# Nanobody mutations at the surface of HpnK

An arginine stood out at this site, a long, positively charged side chain on a loop beside two leucines and a stretch of alanine-rich helix. It belonged to the target, the hopanoid biosynthesis associated protein HpnK from Pseudomonadota. All structures and outcomes here were computed, and none was tested in the laboratory.

Target sequence: MREIIFSADDFGLTESVNEAVERAHREGVLGQASLMVAAPAAEDAVRRARMLPGLKVGLHLVLVDGDSLLGHARLPHITGPDGRFSTNQAALGVRYFFSPAARRELRAEIEAQFAAFADSGLDLHHADAHKHFLLHPTIARLMIEIGRRYGLKRLRVPAEPPAVMAALGERVTFGDRVLYAWTRLLRAQARGLEVPDQVFGLKWSGHVTAERIARLLPLVPEGRTEIYTHPATRRDEALVRLMPDYEHVAEFEALLARYRS

Starting nanobody: EVQLAESGGGLVEPGGSLRLSCAASGRNIELYDMGWGRQAPGKQRELVATISLKGIIKYVDSVKGRFTISRDNAKNTVYLQMNSLKPEDTAVYYCNAKSGPLSPKPTESWGQGTQVTVSS

Numbering runs sequentially along each chain, not by an antibody scheme. That arginine, R74, initially formed a salt bridge with the binder's E30 in CDR1, where R27 paired with target D119 and L31 lay against A112 and A115. In CDR2, L53 and K54 met target L70. In CDR3, P101 touched target E43, P104 touched S120, and L102 sat among V37, A42, E43, A116 and S120.

## Round 1: G55W and P101F

With G55W and P101F, the nanobody ranked higher than the start, and both mutations were kept. G55 had made no steady contact, whereas tryptophan lay against target A73 and R74. Position 101 traded the charged E43 for L69, a natural partner for phenylalanine. Either gain may have outweighed binder L31 losing touch with A112.

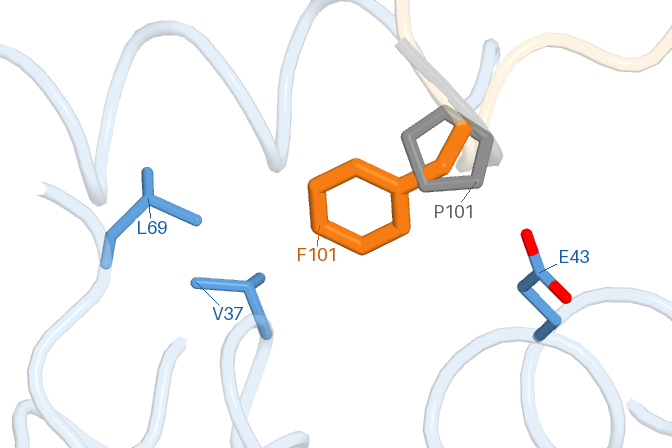
P101F near target V37, E43 and L69, with the old side chain gray, the new one orange and target residues blue. Here and below, any dashes link polar atoms that lie close in one sampled model; some don't hold up in repeat predictions, and the text doesn't count them.

## Round 2: L31I, F101M and L102I

The combination of L31I, F101M and L102I was predicted to bind far worse, and no reliable pose emerged. Binder L31 had rested on target A115 and A116, F101 on L69, and L102 between helices. All three stayed hydrophobic, suggesting that shape mattered as well as greasiness.

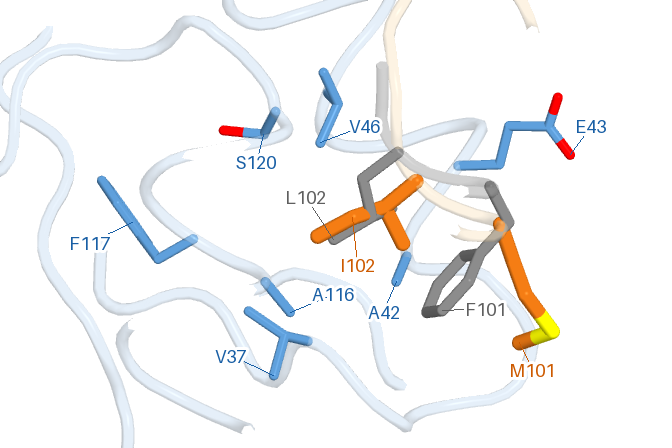
L102I and F101M near target V37, A42, E43, V46 and A116.

## Round 3: E30Y and F101H

E30Y with F101H came out behind in the prediction. Tyrosine gave up the R74 salt bridge to pack against target E111 and A112 and hydrogen-bond to the A108 backbone. Histidine left L69 and only grazed E43. The new contacts, including binder L102 reaching V46, apparently did not cover the losses.

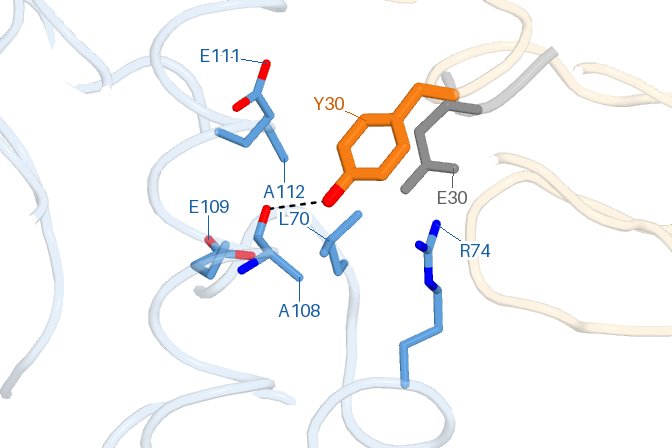
E30Y near target R74, A108, E111 and A112.

## Round 4: L31S, W55Y, F101H and S103R

The model found binding far less likely with L31S, W55Y, F101H and S103R, and could not place the binder with confidence. The first three shrank side chains that had covered target A115, A116, R74 and L69. Arginine replaced a serine that had brushed both R50 and D119, so its charge could have been repelled or attracted.

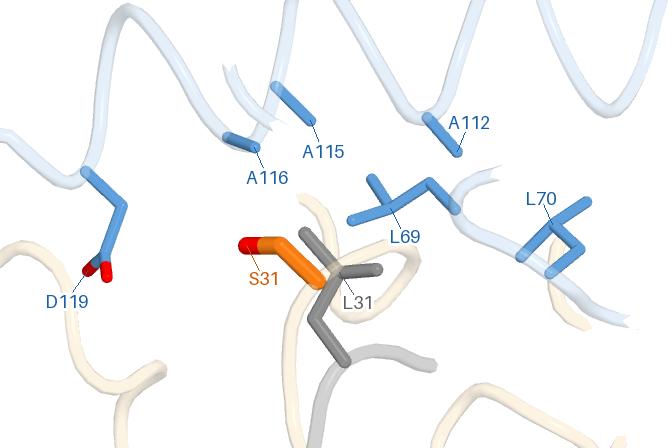
L31S near target A112, A115 and A116.

## Round 5: F101Y and L102R

F101Y and L102R together ranked far lower, with no dependable pose. Tyrosine added a hydroxyl to the ring that had met target L69. Arginine, the likelier cause, brought a long, charged side chain to the largely nonpolar hollow that leucine had filled.

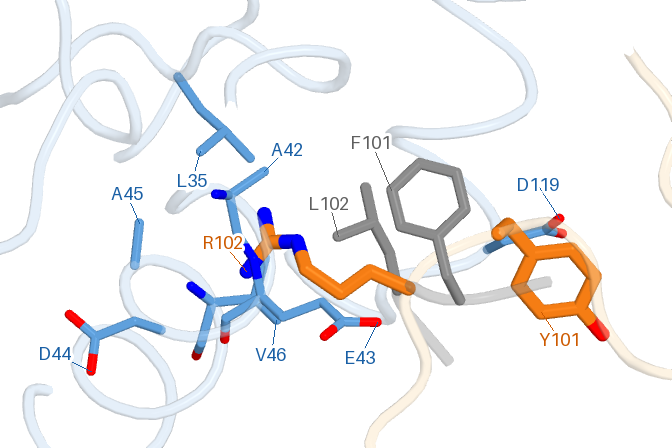
L102R and F101Y laid onto the earlier design's pose, near target A42, E43 and V46.

## Round 6: L31H, W55Q and L102F

Predicted binding fell sharply with L31H, W55Q and L102F, and the placement became uncertain. Polar side chains replaced those on the target's alanines and R74, while a rigid ring may have crowded the space beside V37 and A116.

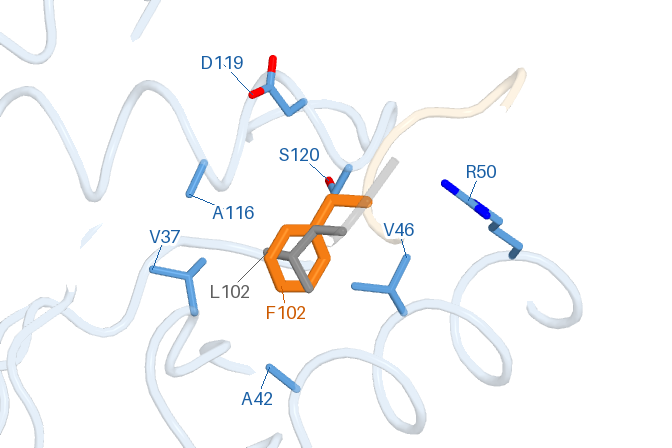
L102F near target V37, A42, V46 and A116.

## Round 7: L53F, F101V and S103M

L53F, F101V and S103M came out ahead in the prediction and became part of the best design so far. Phenylalanine kept position 53's backbone hydrogen bond to target R74 and added packing on L69 and L70. Valine held L69 and reached A116, and methionine lay against D119, which serine had only skimmed.

Binder L102 gained V46 but lost a backbone hydrogen bond to R50. Broader packing plausibly explained the gain, though no single mutation could be credited.

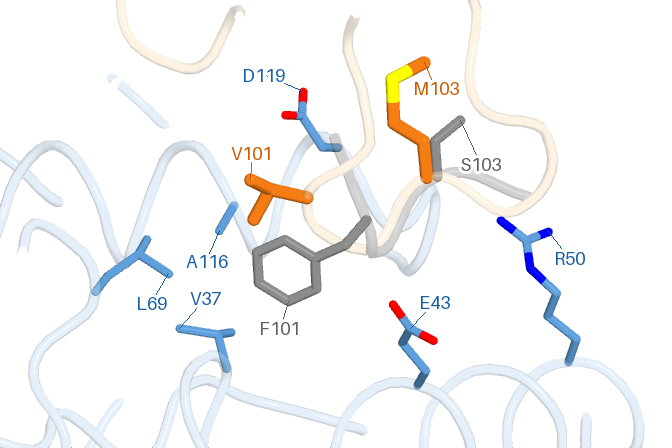
F101V and S103M near target R50, L69, A116 and D119.

## Round 8: E30Y, L31S and L102K

A variant carrying E30Y, L31S and L102K was predicted to bind much worse and had no trustworthy pose. It removed the glutamate paired with target R74, shortened the side chain on A115 and A116, and put a charge where leucine had met V37 and V46.

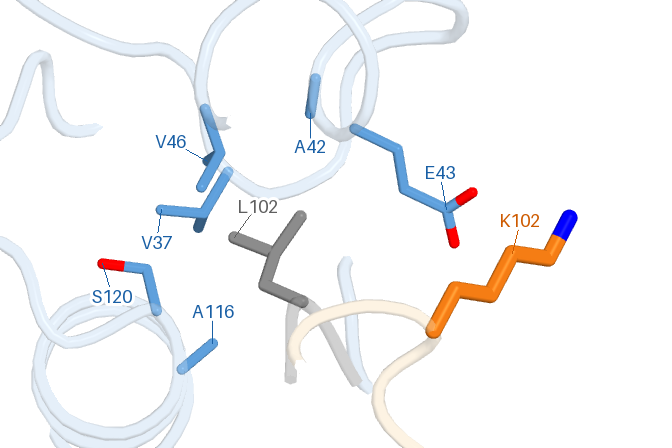
L102K laid onto the earlier design's pose, near target V37, A42, V46 and A116.

## Round 9: S52D and P104Y

S52D and P104Y left the ranking about level and were not kept. Neither residue at CDR2 position 52 made steady contact. Tyrosine retained proline's packing on target R50, lost that on S120, and formed a backbone-to-backbone hydrogen bond with D119. Binder L102 gained a similar bond with S120, without clear benefit.

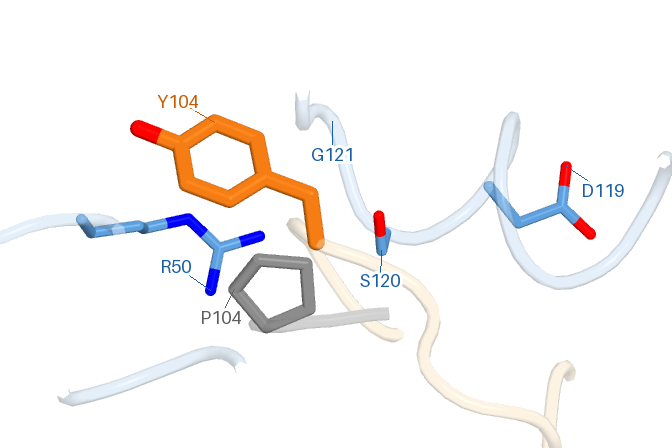
P104Y near target R50, D119, S120 and G121.

## Round 10: E30M and P104Y

Pairing E30M with P104Y also made little difference to the prediction, so the round 7 design remained. Methionine exchanged the R74 salt bridge for packing on target E111 and A112, suggesting that the bridge was replaceable. Tyrosine packed only on R50, and binder V101 lost A116.

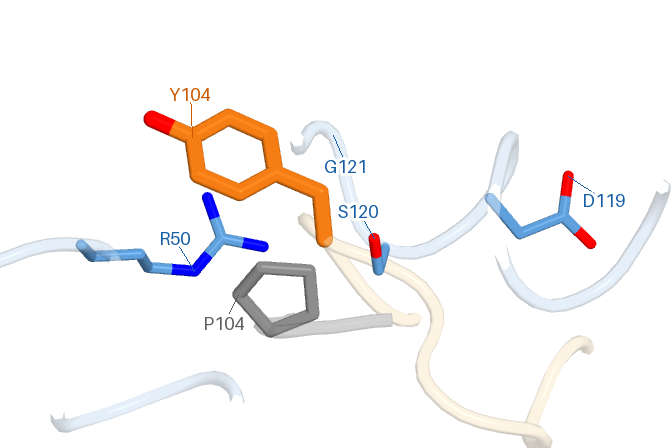
P104Y beside target R50, D119, S120 and G121.

## Round 11: E30M, S52D, V101P and P104Y

E30M, S52D, V101P and P104Y together ranked higher, and all four were carried forward. M30 left target R74 for E111, D52 still had no steady partner, and Y104 lay on R50 with its backbone bonded to that of D119. The restored proline only grazed E43 and L69, where valine had packed on L69 and A116.

The contacts did not explain the gain. V101P was the one mutation absent from both level rounds, and proline may have stiffened CDR3, but it was never tested alone.

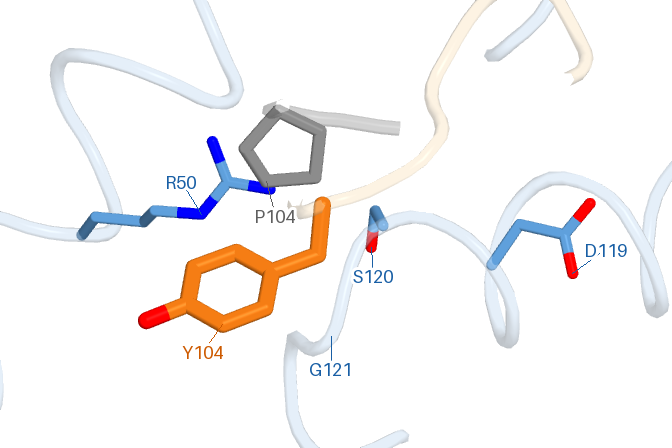
P104Y with target R50, D119, S120 and G121.

## Round 12: F53S, L102F, M103L and Y104G

The set F53S, L102F, M103L and Y104G fell far behind in the prediction, yielding no credible pose. It stripped away the rings on target L69, L70 and R50, reshaped the side chain on D119, and again placed phenylalanine in the hollow.

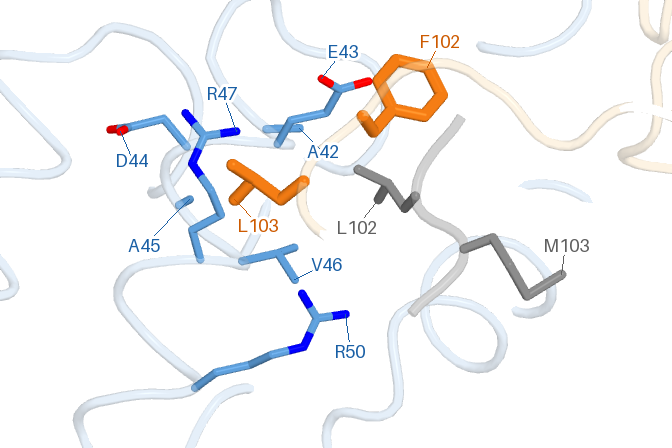
L102F and M103L laid onto the earlier design's pose, near target A42, E43, V46 and R50.

## Round 13: L31G, K54R, L102M and Y104F

By the model, L31G, K54R, L102M and Y104F made binding far less likely, and the pose was unresolved. The mutations facing target L70 and R50 were conservative. More probably at fault were glycine, with no side chain to cover A115 and A116, or methionine, which lacked leucine's branched shape.

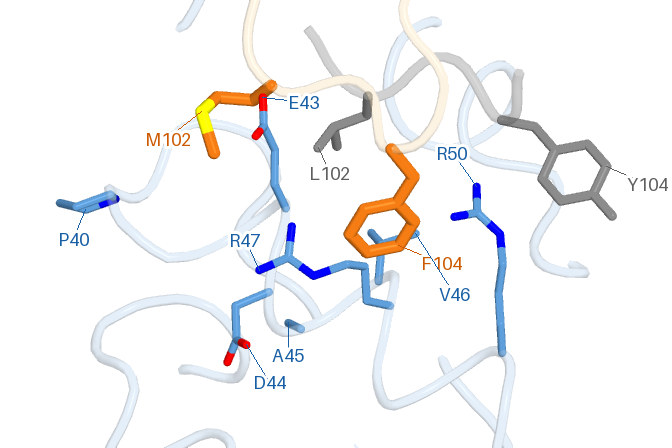
L102M and Y104F laid onto the earlier design's pose, near target E43, V46 and R50.

## Round 14: L31F and W55Q

L31F with W55Q ranked much lower, with no convincing placement although binder L102 was intact. Phenylalanine may have been too bulky against target A115 and A116, or glutamine a poor substitute for the broad ring on R74.

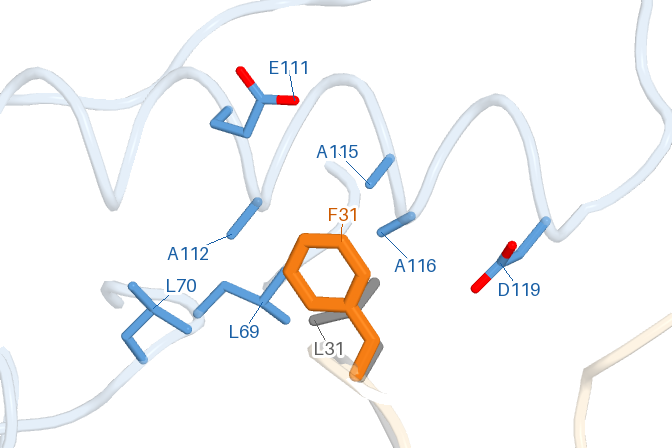
L31F laid onto the earlier design's pose, near target A112, A115 and A116.

## Round 15: L31D and F53L

With L31D and F53L, predicted binding was far worse and no firm pose appeared. Leucine at 53 had been tolerated earlier, even if it meant giving up the ring on target L69 and L70. Suspicion therefore fell on aspartate, a charge facing nonpolar A115 and A116.

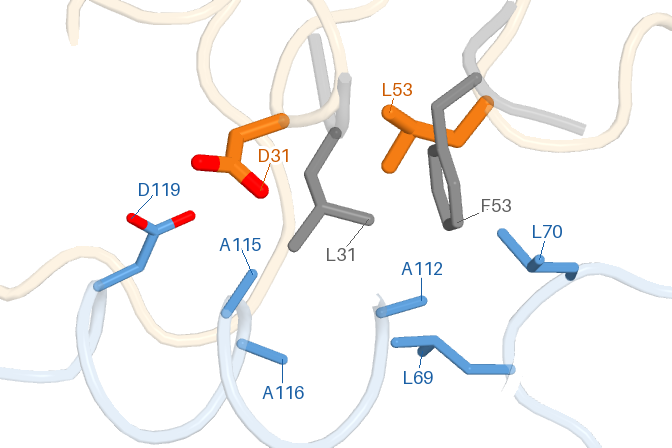
L31D and F53L laid onto the earlier design's pose, near target L69, L70, A115 and A116.

## Round 16: L31K, K54Y, I56V and L102M

L31K, K54Y, I56V and L102M came out far behind, and the model could not settle on a pose. Binder K54 had lain on target L70, and I56 had scarcely reached A73. Replacing both leucines, one with a charged residue, probably did more harm.

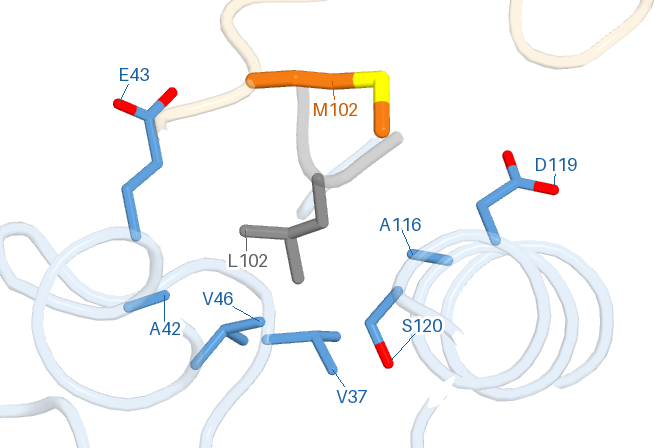
L102M laid onto the earlier design's pose, near target V37, A42, V46 and A116.

## The best design and what the predictions favored

The round 11 design was the best overall. It ranked far higher than the start, with a moderately confident predicted interface, and carried E30M, S52D, L53F, G55W, S103M and P104Y.

Final nanobody: EVQLAESGGGLVEPGGSLRLSCAASGRNIMLYDMGWGRQAPGKQRELVATIDFKWIIKYVDSVKGRFTISRDNAKNTVYLQMNSLKPEDTAVYYCNAKSGPLMYKPTESWGQGTQVTVSS

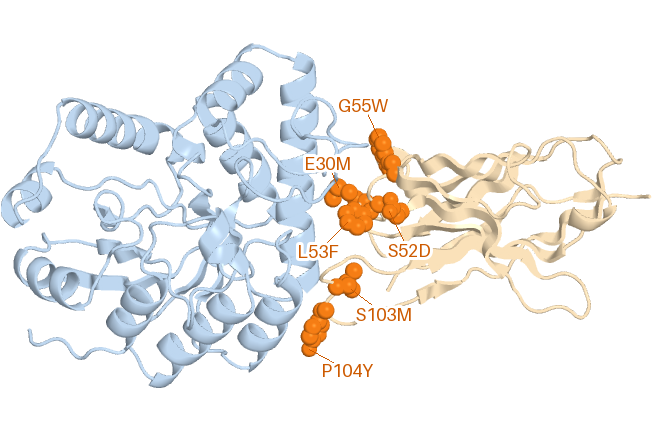
The final complex, with the target pale blue, the binder pale orange and side chains that differ from the start as orange spheres.

Above all, the predictions favored two binder leucines: L31 on target A115 and A116, and L102 among V37, A42, E43, V46, A116 and S120. Every variant that lost its pose had changed at least one, though always alongside other mutations.

Around them, the model preferred aromatic side chains at 53, over target L69 and L70, and at 55, against R74, with K54 retained on L70. Methionine at 103 on D119 and tyrosine at 104 on R50 fitted the best design, although their individual value was unproven. Position 30 did not need its salt bridge, and 101 accepted proline, valine or phenylalanine.

The predictions argued against charged, polar, tiny or aromatic residues in place of the two leucines, and offered no support even for isoleucine at either position or methionine at 102. They favored keeping both leucines and extending the packing around them.